The target is a thioredoxin-like fold domain-containing protein, with the sequence: MMFAPRRFPTLFRTLAATLLAAGVSAGATADEPRPVALVEFASFDCQFCQAMSDHHPAIEAAVEDAELEYRYAPLPSHTSLERAWRERAYYASREIPGIAEEVREAFLAAGKTGVPLENLDEVLAHLELHVPQVRWNQFSEDRIQDRSSVEAIERAIRLAQRAELREYPAFAVVSRSGVELLSLSGDVDGKAEAVITYLENL

The starting design is a 71-residue minibinder: QKLLPKEEAMAILEKLLEKARKRYPGQSDEDALHNFIEEDIKNSPEARAAHEKWKNSPYYLSYIILRSQER

Predicted structure:
């Protein structure tokens, strides 16, 4: 008999609505699990993401003080993930301590000045100019071209989907209960101040 | 910078994919779509300018998000 459990759609809608309400970060309670990471969702082509660069030192300091991991998650503008060379280079750089932040900032600065970085050669040339040579020697073209860089982009896209990303830039927290967007409003400066305030009150 | 709702993005993606498959039969959907867009910007300064204006649009991000749901 395979019919008895098929009558649950009403219960699932009710349970889903309850879970969605419990997932809203604006309702912080004593029972909410403490975050383990702050995620910034961004695009290297988004002007507001480029402007957030001015706030990254303060956000990183607040994340460190809160004892969280800071995860920068740039999402590609390309229809081919294999050709998303800036994003592939960024995620490959995450495997080398201390270099990923400089790679991130180099690509955000390129966006601010209208340098398009549309292929691997342009990306490599830009990094060679703007990321210190001693750190660059630890980072190779082979790492950028490895499939693992595309897989990192795919994981970031899945995380954005789970967070229900609706705009750039956006901040989310990761805990054992999942990923939840922070409800932040205002311009880039206001959003940066709001996320720092949130981190300080954890 | 707001993103398109999923249903709108799916409708747009389906239209683009239909054109790309017709132009590049035998390619994967990802490659066909990439080549379709690249040919437009290669042959038209106006298409290139539009692409630069819209590459942060919810249109492209919605496409990327929807591809992740298919995997």
């Amino acid at each position: 008999m395979m019919f008895a459990p098929r009558r649950f759609p009403t219960l699932f809608r009710t349970l889903a609505a309850t879970l969605l309400a419990a997932g809203v970060s604006a309702g912080a309670t004593a029972d909410e699990p403490r975050p383990v990471a702050l995620v910034e969702f961004a695009s290297f082509d988004c002007q507001f993401c480029q402007a957030m660069s001015d706030h990254h030192p303060a956000i990183e300091a607040a994340v460190e003080d809160a004892e969280l991991e800071y995860r920068y998650a740039p999402l590609p503008s390309h229809t081919s993930l294999e050709r998303a060379w800036r994003e592939r280079a960024y995620y490959a750089s995450r495997e080398i301590p201390g270099i990923a932040e400089e790679v991130r900032e180099a690509f955000l600065a390129a966006g601010k000045t209208g340098v398009p970085l549309e292929n691997l050669d342009e990306v490599l040339a830009h990094l060679e100019l703007h990321v210190p040579q001693v750190r660059w020697n630890q980072f190779s073209e082979d790492r950028i071209q490895d499939r693992s860089s595309v897989e990192a982009i795919e994981r970031a896209i899945r995380l954005a989907q789970r967070a229900e990303l609706r705009e750039y830039p956006a901040f989310a927290v990761v805990s054992r209960s999942g990923v939840e967007l922070l409800s932040l409003s205002g311009d880039v400066d206001g959003k940066a101040e709001a996320v720092i305030t949130y981190l300080e009150n954890l | 910078q707001k993103l398109l709702p999923k249903e709108e993005a799916m409708a747009i993606l389906e239209k683009l994919l239909e054109k790309a498959r017709k132009r590049y039969p035998g390619q994967s959907d990802e490659d066909a779509l990439h080549n379709f867009i690249e040919e437009d910007i290669k042959n038209s300064p106006e298409a290139r300018a539009a692409h630069e204006k819209w590459k942060n649009s919810p249109y492209y991000l919605s496409y990327i998000i929807l591809r992740s749901q298919e995997r």

The site combines a target helix, bearing Glu154, Ile157, Arg158 and Gln161, with the loops Leu75 to Arg83 and Leu165 to Tyr168. The binder lays helix 4 against the target helix and the first loop, which its helices 2 and 3 also reach. Its N-terminus pairs with the second loop through backbone hydrogen bonds. All structures and outcomes described here are computed predictions, not measurements.

Each step edits the best design so far, called the template.

## Step 1: Helices 2 and 4

The first variant is Asp31→Leu + His34→Ser + Ile65→Asn + Arg67→Phe. Asp31 forms a salt bridge with target Arg83, His34 touches target Ser80 and Arg83, and Ile65 meets target Gln161. Arg67 has no steady partner.

Under these edits, predicted affinity moves downward, and the template stays. No reliable pose emerges. Losing the bonds to target Arg83 or the hydrophobic side chain at 65 could each be responsible.

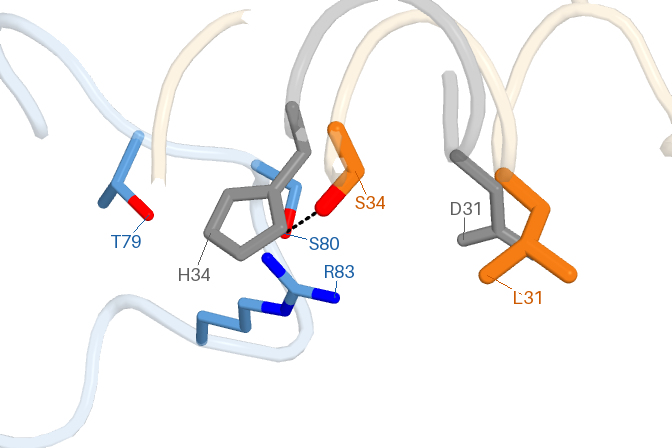
His34→Ser and Asp31→Leu near target Thr79, Ser80 and Arg83, with old side chains gray, new ones orange and target residues blue. Each close-up shows one of several predicted models, with close polar atoms joined by dashes; the description keeps to bonds found in a majority of the models.

## Step 2: Positions 39 and 65

In Glu39→Asn + Ile65→Leu, the glutamate has no lasting target contact, while the isoleucine rests on target Gln161.

When these edits are applied, binding is expected to strengthen, and both enter the template. Asn39 stays off the interface, but Leu65 lies against target Glu154, Ile157 and Arg158. Leucine branches farther from the backbone and may fit better among that isoleucine and its neighbors' hydrocarbon stems, though neither edit is tested alone.

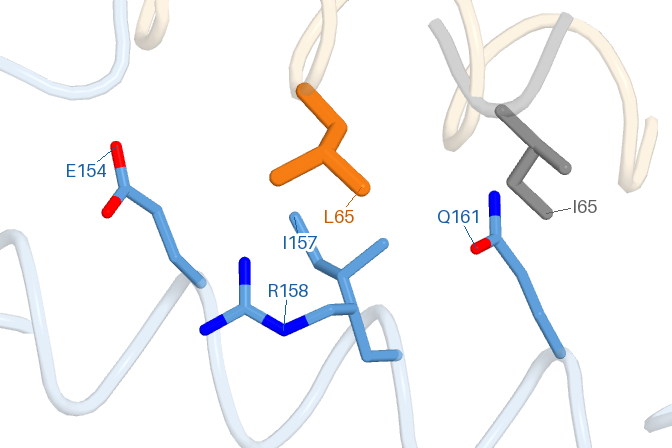
Ile65→Leu beside target Glu154, Ile157, Arg158 and Gln161, with the old binder laid onto the new pose.

## Step 3: Position 65

Leu65→Asn puts an amide of similar size where leucine meets target Glu154, Ile157 and Arg158.

The edit is predicted to be unfavorable, so leucine stays. The variant cannot be placed with confidence. Despite its charged residues, this patch appears to prefer a nonpolar partner.

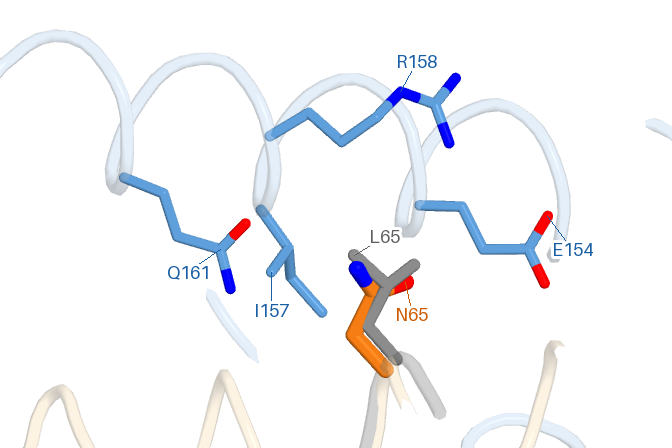
Leu65→Asn beside target Glu154, Ile157, Arg158 and Gln161.

## Step 4: The N-terminus and helix 4

Next comes Gln1→His + Leu3→Phe + Tyr60→Glu + Leu65→Ser. Gln1 and Leu3 pair with the backbone of target Tyr168 and Arg166, respectively. Tyr60 touches target Ser77 and His78, and Leu65 sits on the target helix.

These edits weaken predicted affinity and are dropped. The pose changes, although His1 and Phe3 preserve the backbone pairing. Glu60 holds no steady contact, and Ser65 meets target Leu81 instead of the helix, so lost packing along helix 4 is a plausible cause.

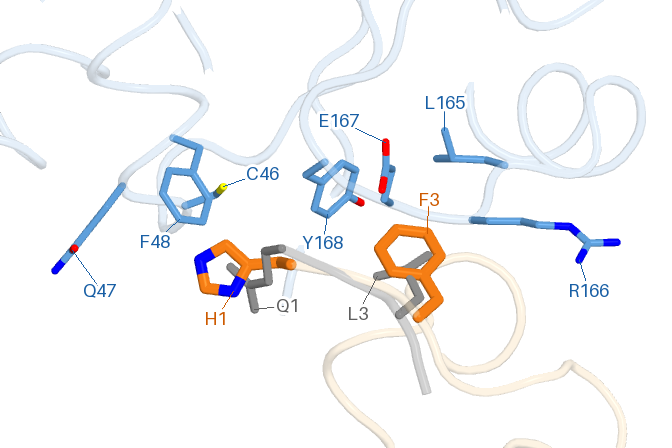
Leu3→Phe and Gln1→His near target Cys46, Phe48 and Leu165 to Tyr168.

## Step 5: Position 51

His51→Phe replaces a helix 3 residue that only grazes target Thr79.

All told, the variant is predicted to bind more strongly, and it becomes the template. Phe51 also just grazes Thr79, so direct contact explains little. Elsewhere, binder Lys55 releases target Ser77, while binder Met10, Leu33 and Tyr59 pick up Phe12, Leu11 and Leu19 in the target's hydrophobic N-terminal segment.

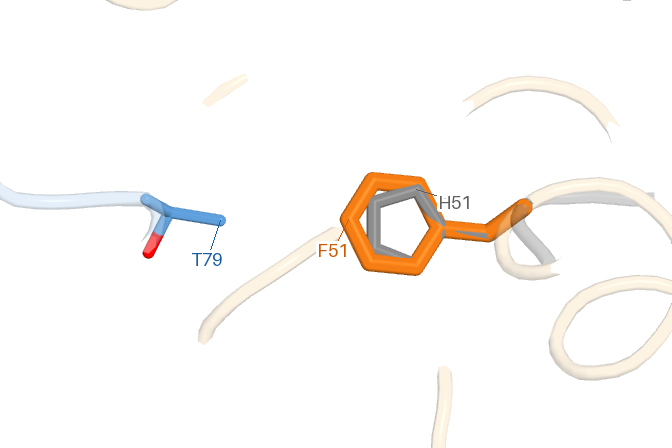
His51→Phe near target Thr79, with the old binder laid onto the new pose.

## Step 6: Position 9

Ala9→Gly removes a helix 1 methyl group with no steady target contact.

Under this edit, modelled affinity moves upward, and glycine is kept. It has no partner either. Binder Ile64 gains target Thr79 and binder Leu3 loses target Leu165, shifts that leave the improvement unexplained.

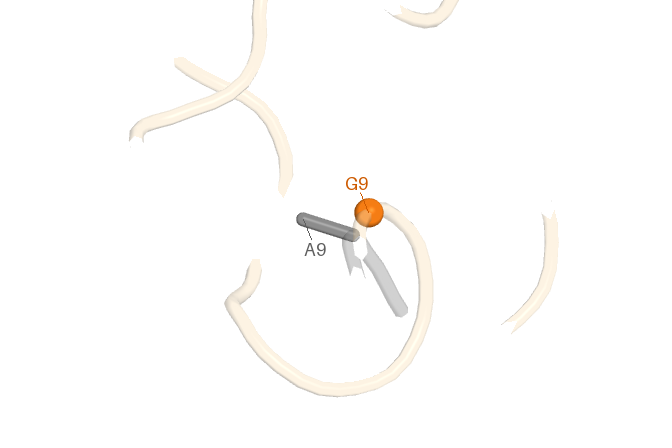
Ala9→Gly, with no target residue close enough to draw.

## Step 7: Positions 27, 62 and 65

This step makes Gln27→Met + Ser62→Glu + Leu65→Ile. Gln27 is off the interface, Ser62 touches target Leu15 and hydrogen-bonds to target Gln161, and Leu65 spans target Glu154, Ile157 and Arg158.

When these edits are applied, binding is expected to weaken sharply, and none is kept. Met27 has no partner, Glu62 retains the serine's contacts, and Ile65 loses target Arg158. A poorer fit at 65, or a larger, charged residue at 62, may be the cost.

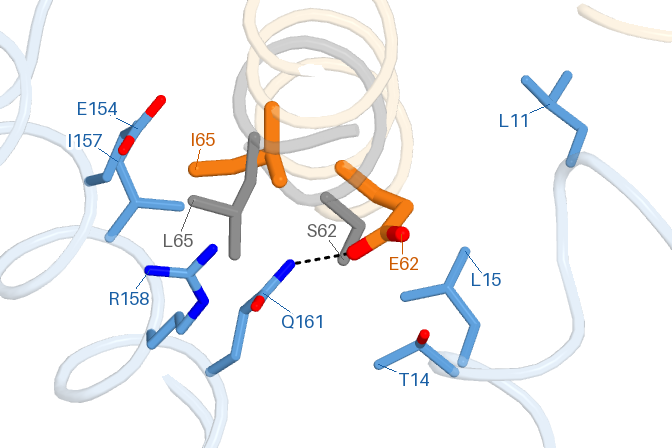
Ser62→Glu and Leu65→Ile near target Leu15, Glu154, Ile157, Arg158 and Gln161.

## Step 8: Positions 41 and 50

Ile41→Val + Ala50→Leu alters residues in helices 2 and 3, neither in steady contact with the target.

The pair is predicted to be favorable and joins the template. Both positions remain off the interface, while binder Glu14 gains target Phe8. Better packing within the binder is possible, but the contacts offer no clear reason.

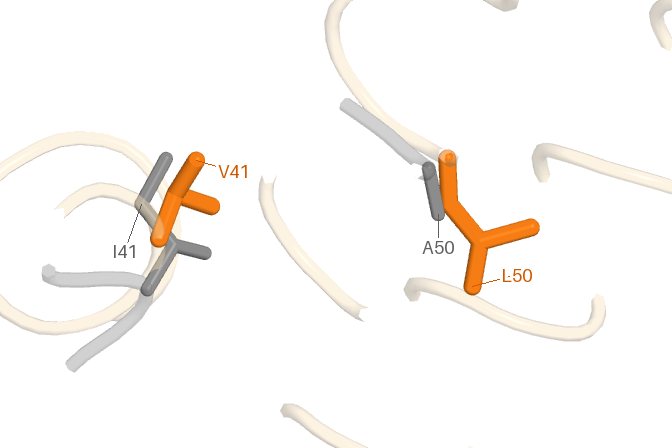
Ile41→Val and Ala50→Leu, with no target residue close enough to draw.

## Step 9: Helix 4 and position 41

The edits are Val41→Ile + Pro58→Phe + Leu61→Glu + Leu65→Phe. Val41 has no target partner, Pro58 touches target Leu19, Leu61 nestles among target Leu75, Pro76 and Ile157, and Leu65 lies on the target helix.

This combination greatly weakens predicted affinity, and the template stands. There is no dependable pose to inspect. Burying a carboxylate among Leu61's nonpolar neighbors is probably costly, although the two new rings may also crowd the interface.

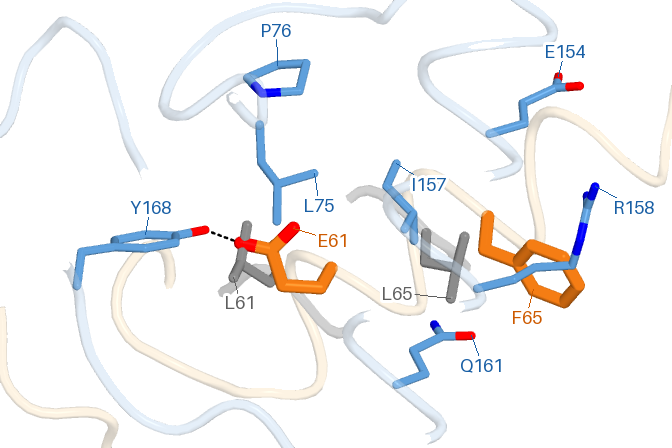
Leu65→Phe and Leu61→Glu near target Leu75, Pro76, Glu154, Ile157 and Arg158.

## Step 10: Position 27

Gln27→Met now appears alone, at a loop position without steady target contact.

All told, the variant is predicted to bind about as before, and it is not adopted. Methionine finds no partner. This suggests that the loss in step 7 comes from position 62, position 65 or both.

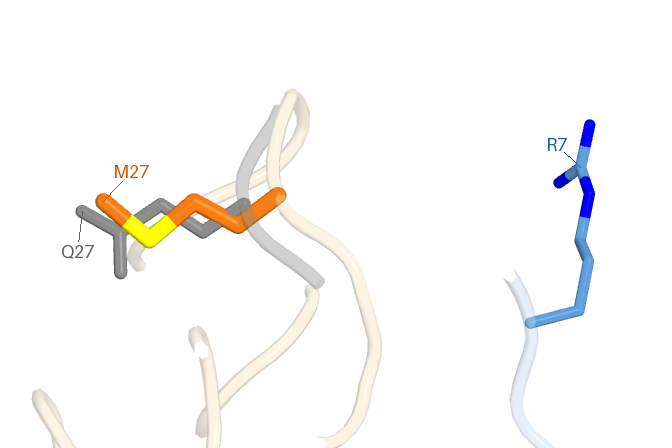
Gln27→Met near target Arg7.

## Step 11: Positions 15, 61 and 65

In Lys15→Glu + Leu61→Gln + Leu65→Phe, the lysine is off the interface. Both leucines touch target Ile157, with Leu61 also reaching target Leu75 and Pro76.

Under these edits, computed affinity falls steeply, and the template is unchanged. The binder's placement is uncertain. Even an uncharged polar group may suit position 61 poorly, but Phe65, shared with step 9, could also explain both results.

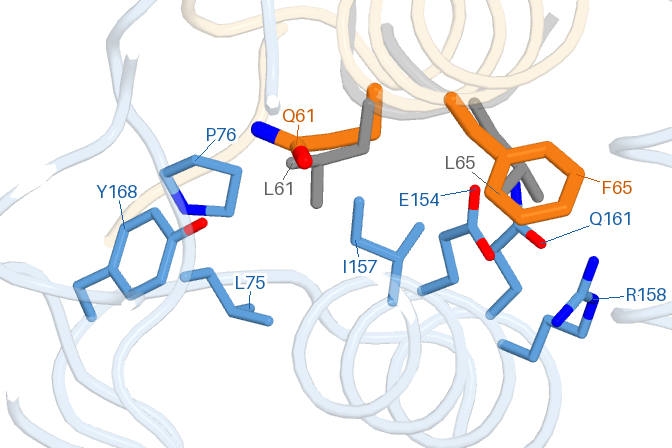
Leu65→Phe and Leu61→Gln near target Leu75, Pro76, Ile157 and Arg158, with the variant laid onto the template's pose.

## Step 12: Both ends of the chain

Leu3→Asp + Arg71→Trp changes a leucine that lies against target Arg166 and Tyr168, and an arginine close to the like charge of target Arg147.

When the pair is applied, binding is expected to weaken greatly, so it is discarded. No trustworthy pose results. Any relief of repulsion seems outweighed, perhaps by lost nonpolar packing at 3 or tryptophan's bulk at 71.

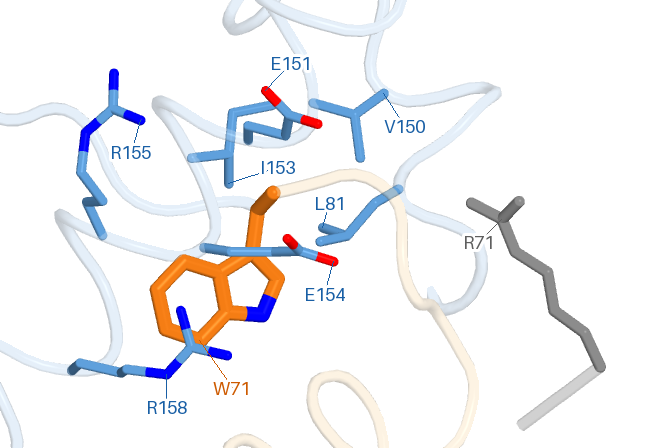
Arg71→Trp near target Leu81, Val150 and Glu154, with the variant laid onto the template's pose.

## Step 13: Positions 21 and 60

In Arg21→Leu + Tyr60→His, the arginine touches target Phe8. The tyrosine rests on target Ser77 and Thr79 and hydrogen-bonds to their backbone.

The pair is predicted to be strongly unfavorable and is left behind. The complex has no reliable arrangement. Histidine may be too short to reproduce tyrosine's bonds to the loop, though a contribution from Leu21 cannot be excluded.

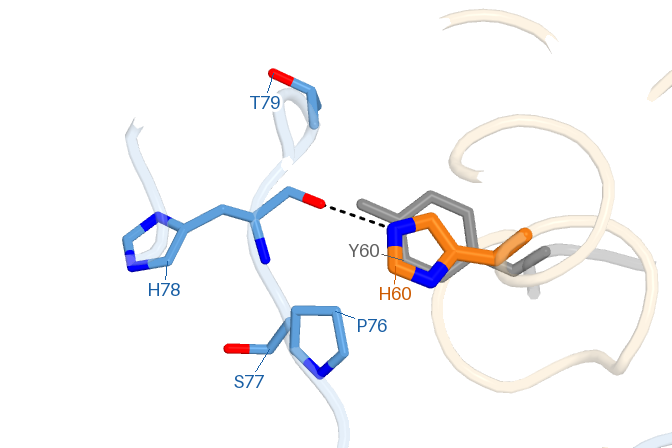
Tyr60→His beside target Pro76, Ser77, His78 and Thr79.

## Step 14: Helices 1, 2 and 4

This variant carries Leu17→Phe + Asp29→Asn + Leu33→Ser + Leu65→Tyr. Leu17 touches target Phe8 and Leu11, Asp29 meets target Arg7 and Phe8, and Leu33 brushes target Leu11. Leu65 occupies its patch on the target helix.

The edits weaken predicted affinity severely and are dropped. Phe17 keeps only target Phe8, while Asn29 and Ser33 lose their partners. Tyr65 touches the same residues as leucine but may fit them less well. Either region could account for the loss.

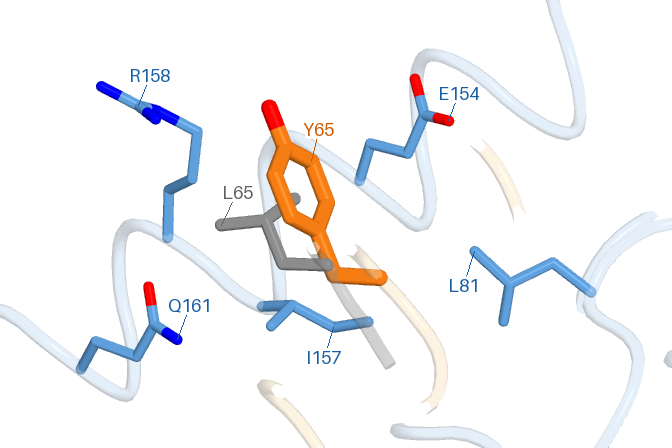
Leu65→Tyr near target Leu81, Glu154, Ile157, Arg158 and Gln161.

## Step 15: Position 28

Ser28→Gln lengthens a polar loop residue that has no steady target partner.

All told, the variant's modelled binding is about the same, and serine stays. Glutamine makes no lasting contact either, which probably explains the indifference.

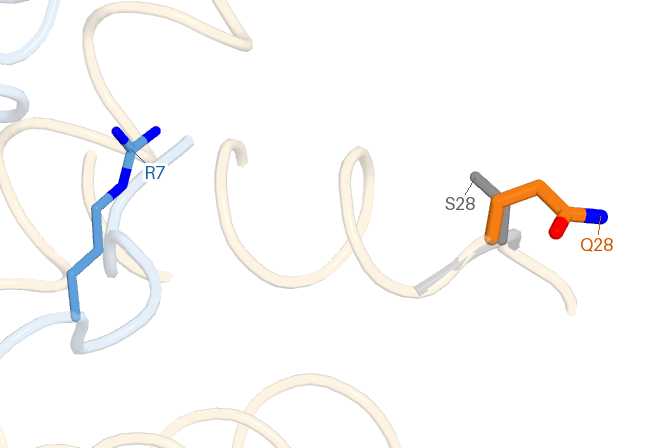
Ser28→Gln near target Arg7.

## Step 16: Positions 30, 37 and 63

Glu30→Ser + Ile37→Leu + Tyr63→Phe changes residues that lightly touch target Leu11, Thr79 and Leu15, respectively.

When these edits are applied, binding is expected to strengthen, and all three are kept. Ser30 and Leu37 still make only glancing contact, but Phe63 settles against target Leu11 and Leu15, and binder Lys55 regains target Ser77. A ring without a hydroxyl may suit those leucines, though its contribution is not isolated.

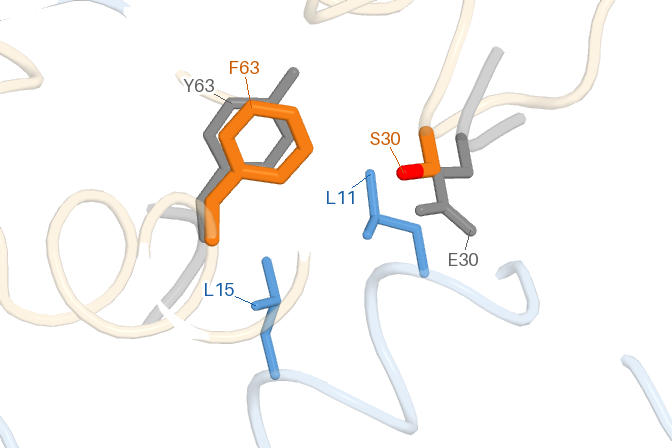
Tyr63→Phe and Glu30→Ser near target Leu11 and Leu15.

## Step 17: Positions 10, 13, 38 and 59

The edits are Met10→Lys + Leu13→Glu + Glu38→Ser + Tyr59→Ala. Met10 and Leu13 touch target Phe12, and Tyr59 touches target Leu15 and Leu19. Glu38 hydrogen-bonds to target Thr79 and forms a salt bridge with target Arg83.

The set is predicted to be favorable and gives a new template. Ser38 only skims the glutamate's partners, and the other three lose steady contact. These losses do not explain the gain, but they suggest that the old contacts are dispensable.

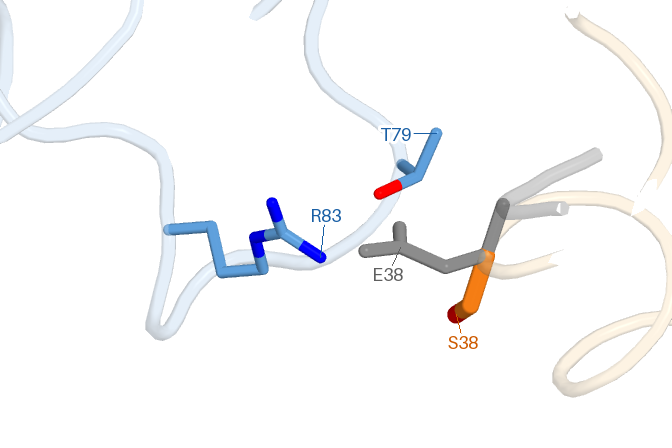
Glu38→Ser near target Thr79 and Arg83.

## Step 18: Positions 14, 37 and 61

In Glu14→Ser + Leu37→Ile + Leu61→Gln, the glutamate has no steady partner, Leu37 rests on target Thr79, and Leu61 sits among target Leu75, Pro76 and Ile157.

Under these edits, predicted affinity drops steeply, and the template stands. Ser14 has no partner, and Ile37 scarcely reaches Thr79. Gln61 trades nonpolar packing for a hydrogen bond to the backbone of target Pro76. That is probably a poor exchange, consistent with steps 9 and 11.

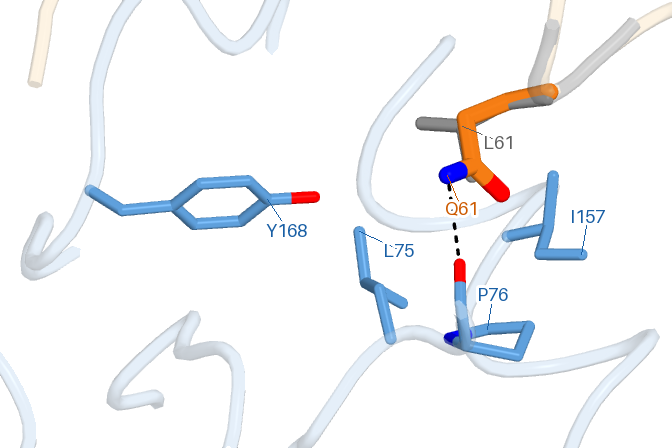
Leu61→Gln near target Leu75, Pro76, Ile157 and Tyr168.

## The resulting design

The best design is the template from step 17, predicted to bind far better than the start: QKLLPKEEGKAIEEKLLEKARKRYPGQSDSDALHNFLSNDVKNSPEARALFEKWKNSPAYLSFILLRSQER

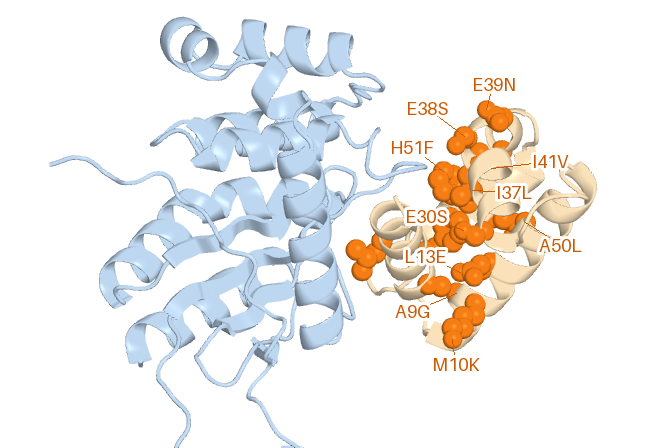
The whole final complex, with the target pale blue, the binder pale orange and side chains that differ from the start as orange spheres.

The predictions favor an aliphatic face on helix 4, where Leu61, Ile64 and Leu65 surround target Ile157 and extend to target Leu75, Pro76 and Leu81. At 65, leucine beats asparagine directly, and replacements with serine, isoleucine or an aromatic ring all fare worse, although alongside other edits.

Hydrogen bonds border this core. Binder Tyr60 and Lys55 engage the target backbone around Ser77, while binder Ser62 and Ser68 bond to target Gln161 and Glu154. Binder residues 1 and 3 pair with the backbone of target Tyr168 and Arg166, with a nonpolar side chain at 3 adding packing.

The predictions argue against polar residues at 61 or 65 and, less certainly, against replacing Tyr60 or placing an acid at 3. They tolerate losing the salt bridge from position 38 and the contacts of positions 10, 13 and 59 with the target's N-terminal segment. They also reward some edits away from the interface, so the favored course is to preserve the leucine face and backbone bonds while varying the scaffold around them.